The target was the 5'-nucleotidase from Candidatus Accumulibacter.

Target sequence: MFQAIIFDLDGTLIDSRAAILDAFGKALAEKGLAPRIALAAVRIGPPLTETLRELTGSSDEALLDSLAEHFKAHYDSTGYRASEVFAGIPELLAALTASGARCFLATNKRIAPTRLIVQYLQWEPYFAGIYALDRETPRLPDKSSMLGRLLAEQALDAKNCIYVGDTPEDEAAARANGLPFAAVSWGYGEFPNTNTLRFSTPHELGSFLHQGRTAR

Starting nanobody (VHH): EVQLVESGGGVVQPGGSLRLSCAASGFTFSDYFMHWVRQAPGKGPEWVSSITGTGDITLYADSVKGRFTISRDNSKNTLYLQMNSLRPEDTALYYCARTESFTGSAPFNLDALDYSSQGTLVTVSS

Backbone model:
């Protein structure tokens, strides 16, 4: 078994796309703005401000800050509850916990809604730690830096752990830290590299995590 | 074209060790997941072990965990299976195989293999 299993959240454990897009739509509407690109074309996974730049085509920091506050007002109050858990994930997390696995969350989602989601889903027993870019002040610059901080703080040997995510950006962050990576195909990303280890169901992933081990 | 040529089979006493090799040619070896499969006399094929293209992740059937070690040397285009603490029930034809991806099913779906070698016989007997 791996020393630790680290999960991305959006697109890996929860299907948050509809809830996130709804909060963006509401924030734009409150400012009298139409999105520069269709909401359906928005990538889920990038940090909030980066997504707002894409949606508006603007670098106006005052506008972006205002939109972020409107987004948070909708998402952090009620919107976060609308995210659905992917079928099979509750069973996966329960089985990993029952086997004594150490699991962590590492996400580009802000720490506040991440904690609200974990509490709402009653997932506190499943995770030994929750990592997000803004868990600290000043915020960490990217997911790669966040994974490095997790490994250091938890005294984990990267080669004996695994990062589970749904996008090529997740894979790149894992590789930058020497972490083995497992892709899930039920999320939001596509993997052009055929050499990526990937799973089509949480059951298959769970079977692998029980049997799989790092090469030394 | 694509070739997988195994070696290292033979006769060994219970508790003994063998190291199988599988030499690959005709494709970019590091792009492929590699597998060992065995077929005991009178039985169907059984997945034994798998390794990712980079070699950073390995998987084992429960029947061989702790006794067998899969490895690869991408600079030599060679896959290995170190078999220790051999038992009579390990007697089988052993062959290597490749896939472009690995879907992680347990048990491993042998129909997903896109090329397999002919095999090398391992006999464990006193």
């Amino acid at each position: 078994m791996f020393q630790a299993i680290i999960f991305d959240l959006d697109g890996t454990l929860i299907d948050s796309r509809a809830a996130i897009l709804d909060a963006f739509g509401k924030a734009l509407a409150e400012k009298g703005l139409a999105p520069r690109i269709a909401l359906a074309a928005v990538r889920i996974g990038p940090p909030l401000t980066e997504t707002l730049r894409e949606l508006t085509g603007s670098s106006d920091e005052a506008l972006l800050d205002s939109l972020a506050e409107h987004f948070k007002a909708h998402y952090d109050s009620t919107g976060y509850r609308a995210s659905e858990v992917f079928a099979g994930i509750p069973e996966l997390l329960a089985a990993l916990t029952a086997s004594g696995a150490r699991c962590f969350l590492a996400t580009n989602k802000r720490i506040a809604p991440t904690r609200l989601i974990v509490q709402y889903l009653q997932w506190e027993p499943y995770f030994a730690g929750i990592y997000a870019l803004d868990r600290e002040t000043p915020r960490l610059p990217d997911k790669s830096s966040m994974l490095g901080r997790l490994l250091a703080e938890q005294a984990l040997d990267a080669k004996n752990c695994i990062y589970v995510g749904d996008t090529p950006e997740d894979e790149a962050a894992a590789r930058a830290n020497g972490l083995p990576f497992a892709a899930v195909s039920w999320g939001y990303g596509e993997f052009p590299n055929t050499n990526t280890l990937r799973f089509s169901t949480p059951h298959e992933l769970g079977s692998f995590l029980h049997q799989g081990r790092t090469a030394r | 074209e694509v070739q997988l040529v195994e070696s290292g089979g033979g006769v060994v006493q219970p508790g003994g060790s063998l190291r199988l090799s599988c030499a690959a040619s005709g494709f970019t070896f590091s792009d492929y997941f590699m597998h060992w499969v065995r077929q005991a006399p009178g039985k169907g094929p059984e997945w034994v072990s798998s390794i990712t293209g980079t070699g950073d992740i390995t998987l084992y059937a429960d029947s061989v965990k702790g006794r067998f070690t899969i490895s690869r040397d991408n600079s030599k285009n060679t896959l290995y299976l170190q078999m220790n603490s051999l038992r009579p029930e390990d007697t089988a034809l052993y062959y290597c195989a490749r896939t472009e991806s690995f879907t992680g099913s347990a048990p491993f779906n042998l129909d997903a293999l896109d090329y397999s070698s002919q095999g090398t016989l391992v006999t464990v007997s006193s």

All structures and binding outcomes here were computed predictions, with no experiments behind them.

The first design combined T58S and T103S. Binder Thr58 hydrogen-bonded to the backbone of target Arg213 and rested against Ala215, while binder Thr103 only grazed target Arg198, Phe199 and Glu204. The predicted effect on binding was about neutral, so the starting nanobody remained the running best. The new Ser58 had no lasting contact, but Ser103 formed a hydrogen bond to target Glu204. A loss at one site may have offset a gain at the other.

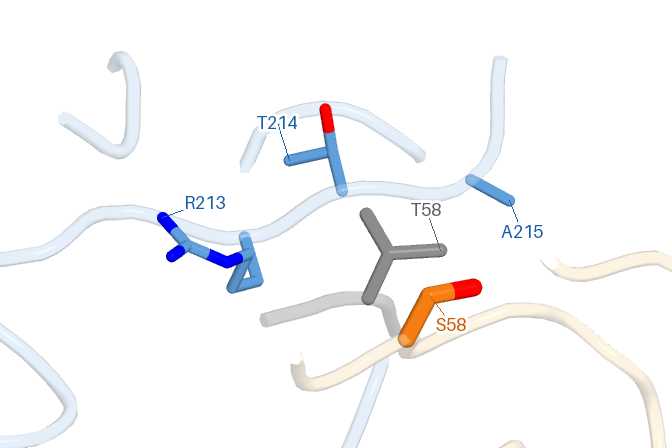
T58S beside target Arg213, Thr214 and Ala215, with the old side chain in gray, the new one in orange and target residues in blue. These views use one predicted model apiece and draw its polar contacts as dashes; the text follows the consensus of the predictions, so the two can differ.

Next came G53P, E100R and T103V. The backbone of binder Gly53 hydrogen-bonded to target Asn195, binder Glu100 brushed target Thr194 and Asn195, and binder Thr103 had its light contacts around target Phe199. Against the running best, this variant's predicted binding was judged worse. It could not be placed reliably on the target. Proline restricts the backbone and lacks an amide hydrogen, so it may have disturbed the bond to Asn195, although the other substitutions could also have been responsible.

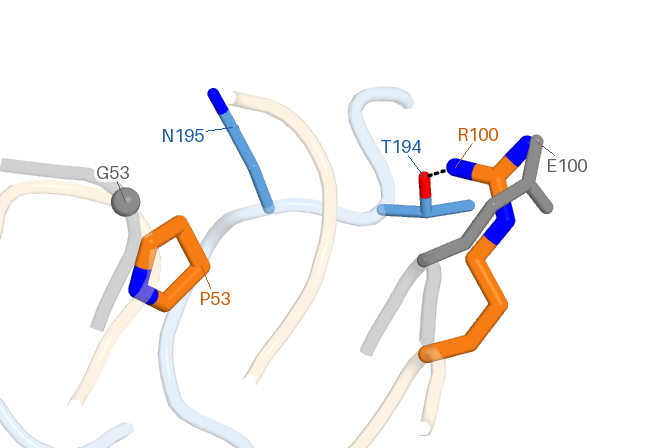
E100R and G53P with target Thr194 and Asn195.

F33I and L59Y changed two hydrophobic contacts: binder Phe33 lay against target Asn195 and Leu197, and binder Leu59 against target Phe208. When it came to this pair, modelled binding got worse. No trustworthy complex emerged to show why. Isoleucine may have covered Leu197 less well than the flat ring did, or tyrosine may have been too bulky beside Phe208.

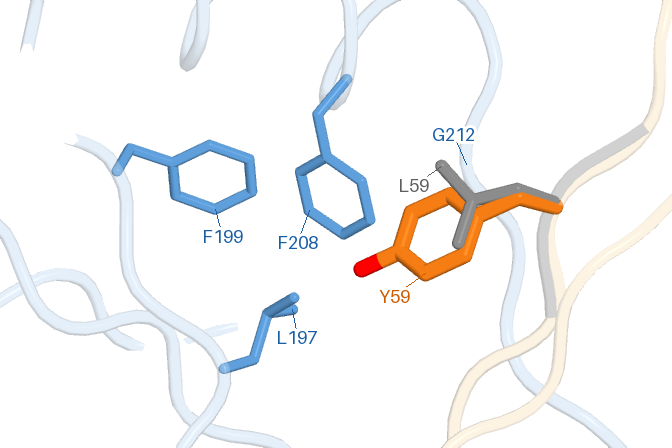
L59Y, overlaid on the earlier pose, with target Leu197, Phe199, Phe208 and Gly212.

Another design carried G53N, F102E and S105V. Besides the bond from binder Gly53 to target Asn195, this involved binder Phe102, which leaned on target Leu197 and paired backbone to backbone with Arg198, and binder Ser105, which just reached target Glu204. With these substitutions applied, expected binding went down. The binding mode was left uncertain. Putting a charged glutamate where an aromatic ring had covered a leucine was a plausible cost, but it was not tested alone.

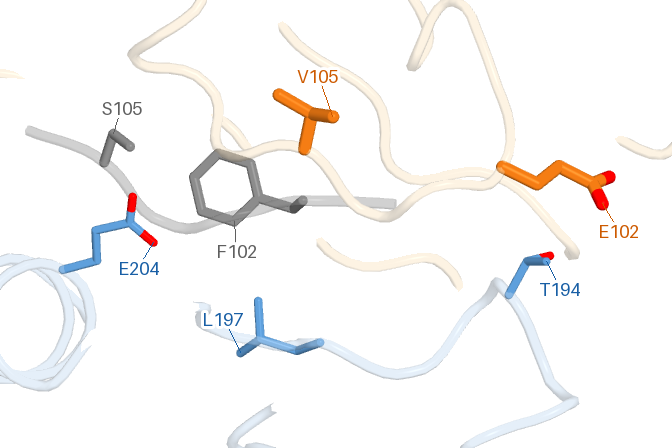
F102E and S105V, overlaid on the earlier pose, with target Thr194, Leu197 and Glu204.

S101I and S105K enlarged two binder serines. Ser101 had lightly touched target Thr194 and Arg198, and Ser105 had done the same with target Glu204. The computed effect was unfavorable for binding. There was no dependable pose, and the faint original contacts did not explain the loss. This loop, the nanobody's CDR3, may have had little room for these side chains.

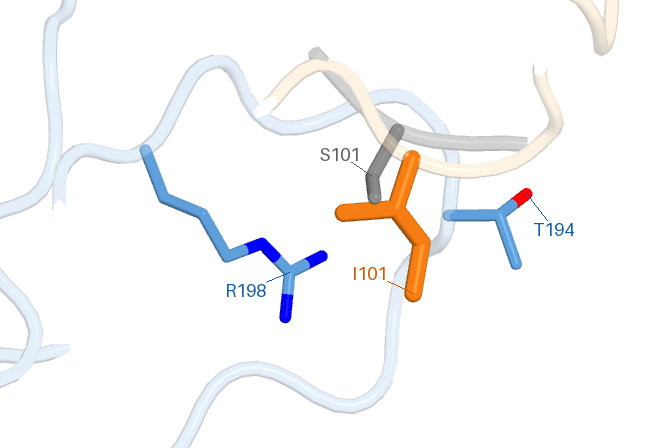
S101I with target Thr194 and Arg198.

F102L was then paired with T103S, replacing the binder ring that lay on target Leu197 and the threonine that skimmed target Arg198, Phe199 and Glu204. Compared with the running best, the variant was predicted to bind worse. Its position on the target was unresolved. Since T103S had already appeared in a neutral design, F102L was the likelier cause, suggesting that hydrophobicity alone could not replace the size and shape of phenylalanine.

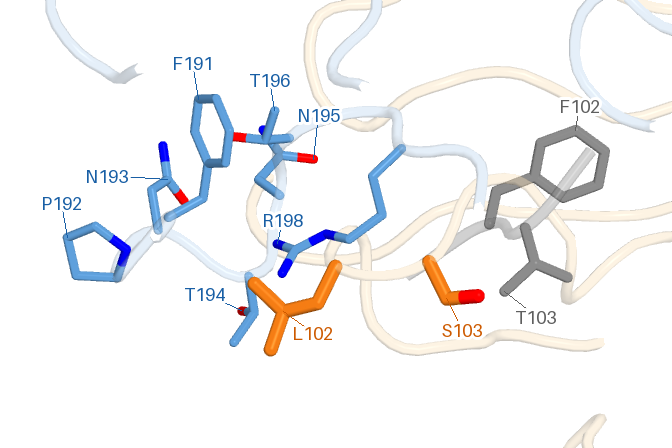
F102L and T103S, overlaid on the earlier pose, with target Phe191 through Thr196 and Arg198.

The following design introduced D56E, S101M and G104R. Binder Asp56 shared a backbone hydrogen bond with target Ala215. Binder Ser101 sat loosely by target Thr194 and Arg198, and binder Gly104 by target Arg198, Phe199, Glu204 and Phe208. As for predicted binding, it got worse, and no new contacts could be assigned. Glycine allows close approaches and backbone angles that arginine does not, which made G104R one reasonable suspect.

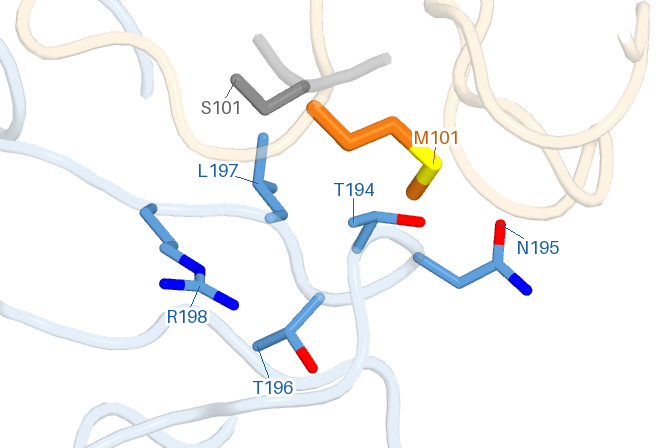
S101M with the target stretch from Thr194 to Arg198.

T58R, S101Y and G104D altered the same two lightly engaged loop positions, along with binder Thr58 and its contacts to target Arg213 and Ala215. Once they were applied, modelled binding went down. The complex was too uncertain to interpret. As in the previous design, binder positions 101 and 104 had both grown, so loop crowding was a possible shared cause.

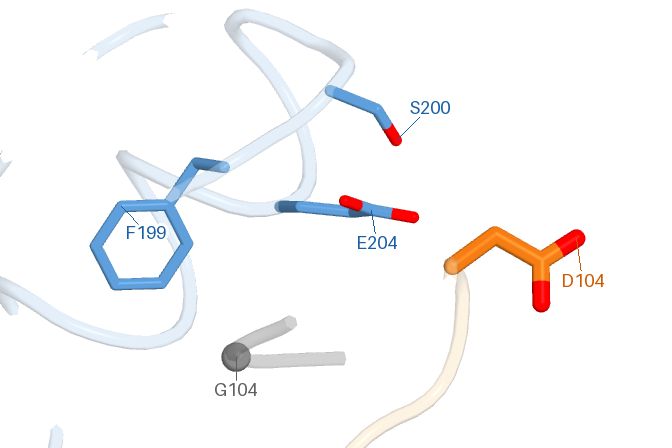
G104D, overlaid on the earlier pose, with target Phe199, Ser200 and Glu204.

G55L, T58V and L59I were tried together. Binder Gly55 grazed target Ala215, binder Thr58 bonded to the backbone of target Arg213, and binder Leu59 met target Phe208. The predicted effect was unfavorable for binding, leaving the starting sequence as the running best. No reliable arrangement was found. Valine lacks threonine's hydroxyl, isoleucine branches closer to the backbone than leucine, and losing a glycine can strain a turn, so any of these could have contributed.

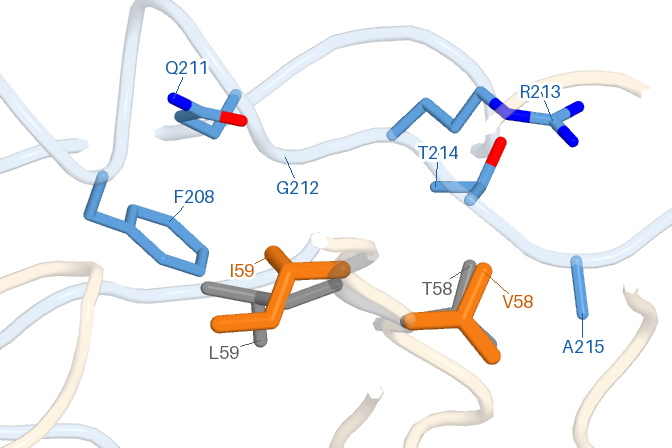
T58V and L59I with target Phe208 and Gln211 through Ala215.

Then came T52Q, T103S and S105D. Binder Thr52 had no persistent contact, binder Thr103 brushed target Arg198, Phe199 and Glu204, and binder Ser105 only just met that same glutamate. Against the running best, this variant's predicted binding was judged far better, and all three substitutions were carried forward.

The longer Gln52 reached the backbone of target Asn195 with a hydrogen bond. Binder Asp105 settled against target Phe199, Ser200 and Glu204 and hydrogen-bonded to both the backbone and side chain of Ser200, while binder Ser103 merely grazed target Arg198. Elsewhere, backbone hydrogen bonds appeared from binder Asp31 to target Thr194 and from binder Ala106 to target Glu204. Binder Asp56 and Tyr60 lost their respective contacts with target Ala215 and Arg213.

A short carboxylate is well suited to accepting hydrogen bonds from a serine's amide and hydroxyl, and this probably outweighed the like charge of nearby target Glu204. The contacts pointed to Gln52 and Asp105, though neither was tested separately.

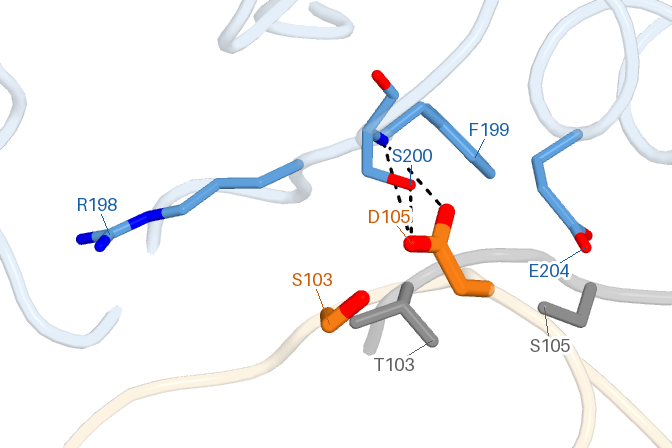
S105D and T103S with target Arg198, Phe199, Ser200 and Glu204.

On that background, a design added G55E, E100N and D105M. Binder Gly55 and Glu100 lightly touched target Arg216 and Thr194, respectively, and binder Asp105 held its bonds to target Ser200. When it came to this set, computed binding got far worse. The binder shifted on the target: its Glu55 had no stable partner, its Asn100 still grazed target Thr194, and its Met105 only brushed target Arg198. Binder Pro107 took over from Phe102 against target Leu197, and binder Ala106 lost its bond to target Glu204. Methionine's inability to replace the carboxylate's hydrogen bonds was a likely contributor.

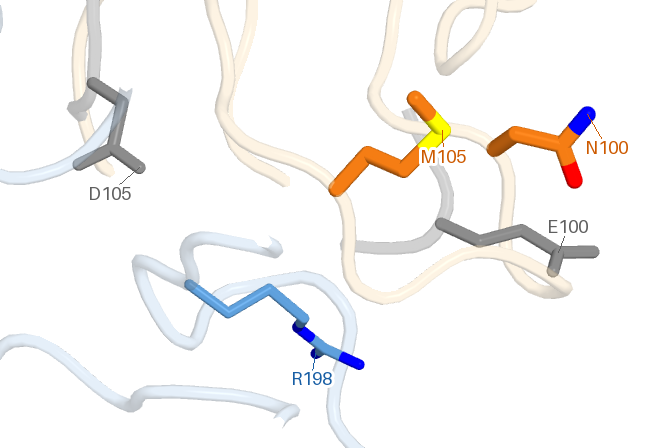
D105M and E100N near target Arg198, with the old binder overlaid on the new pose.

S101T and D105Y replaced the binder serine that skimmed target Thr194 and Arg198 and the aspartate bonded to target Ser200. With both applied, expected binding went down sharply. No credible pose was obtained. Both designs that removed Asp105 had now fared badly, which supported a role for its bonds to Ser200, although each carried other changes.

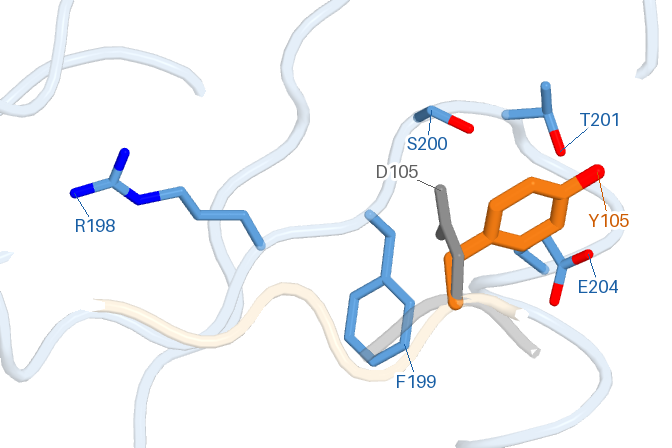
D105Y, overlaid on the earlier pose, with target Arg198 through Thr201 and Glu204.

Y32L was combined with G104R. Binder Tyr32 made slight contact with target Asn195, and in the running best binder Gly104 paired backbone to backbone with target Arg198. The predicted effect was strongly unfavorable for binding. The variant had no well-defined placement. Arginine may have prevented that close backbone approach, consistent with the earlier losses when Gly104 was replaced, but a cost from Y32L could not be excluded.

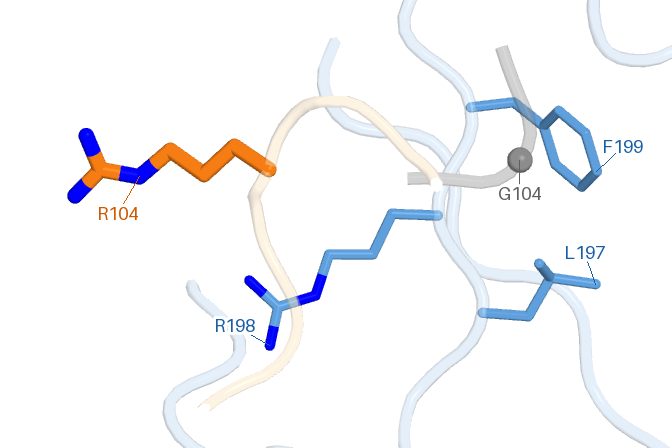
G104R, overlaid on the earlier pose, with target Leu197, Arg198 and Phe199.

I57T, L59V and S103G each shortened a side chain. Binder Ile57 nestled among target Pro180, Leu197 and Phe208, binder Leu59 also met Phe208, and binder Ser103 just reached target Arg198. Set against the running best, the variant was predicted to bind far worse. Its contacts could not be established. Smaller residues, one of them polar, probably covered the target's hydrophobic patch less fully, and the added glycine may have loosened the loop.

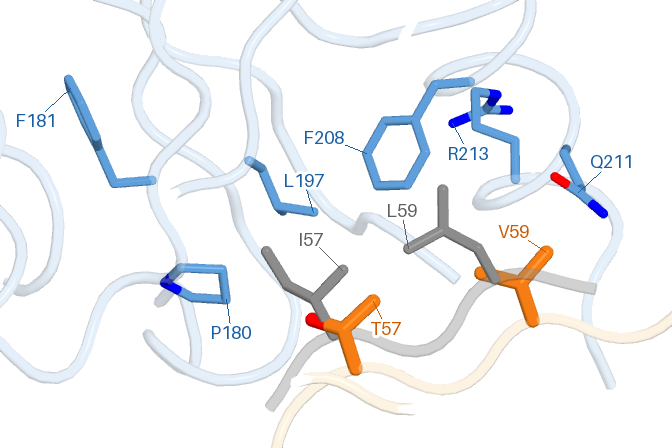
I57T and L59V with target Pro180, Phe181, Leu197, Phe208, Gln211 and Arg213.

Another design paired L59M with L113I. Binder Leu59 rested on target Phe208, whereas binder Leu113 had no consistent target contact. For this pair, modelled binding got better, and both substitutions were kept. Met59 still lay against Phe208, Ile113 still had no regular partner, and binder Gln52 now also pressed against target Asn195. Flexible, unbranched methionine may have fitted the ring better than leucine, or than the tyrosine, isoleucine and valine tried earlier. The contacts changed too little to settle this, and an indirect effect of L113I remained possible.

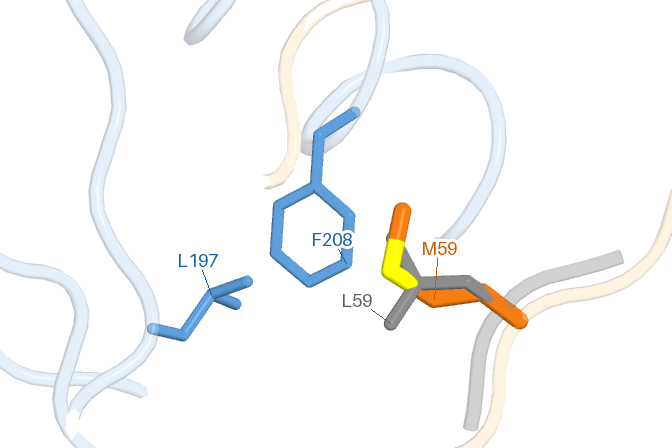
L59M with target Leu197 and Phe208.

That design was the best overall, carrying T52Q, L59M, T103S, S105D and L113I. It was predicted to bind far better than the start, with moderate confidence in the modelled interface.

Final sequence: EVQLVESGGGVVQPGGSLRLSCAASGFTFSDYFMHWVRQAPGKGPEWVSSIQGTGDITMYADSVKGRFTISRDNSKNTLYLQMNSLRPEDTALYYCARTESFSGDAPFNLDAIDYSSQGTLVTVSS

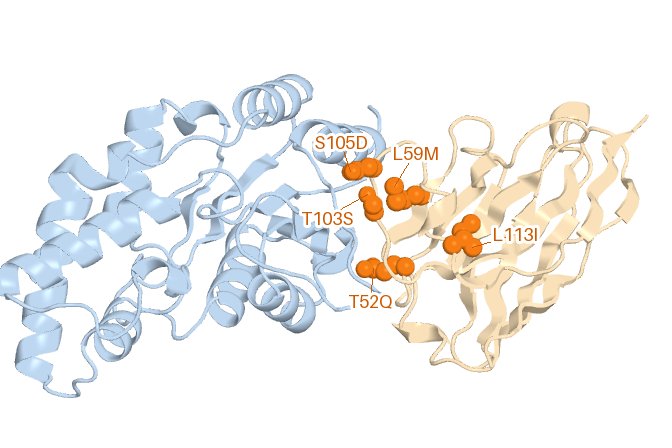
The whole final complex, with the target in pale blue, the binder in pale orange and the side chains that differ from the start as orange spheres.

For this target, the predictions favored hydrophobic cover over Pro180, Leu197 and Phe208, supplied by aromatic rings at binder positions 33 and 102, isoleucine at 57 and methionine at 59. Around that patch they favored hydrogen bonds to the target's loop: a glutamine at binder position 52 long enough to reach target Asn195, and an aspartate at 105 for target Ser200. Glycines at binder positions 53 and 104 contributed backbone bonds to target Asn195 and Arg198, supported by bonds from binder Asp31, Lys65 and Ala106 to target Thr194, the backbone of Gln211, and Glu204, respectively.

The predictions disfavored designs that replaced those glycines or phenylalanines, enlarged binder Ser101, shrank the side chains at 57 and 59, or put a hydrophobic or positive residue at 105. Because every substitution was tried alongside others, these were best read as trends across combinations.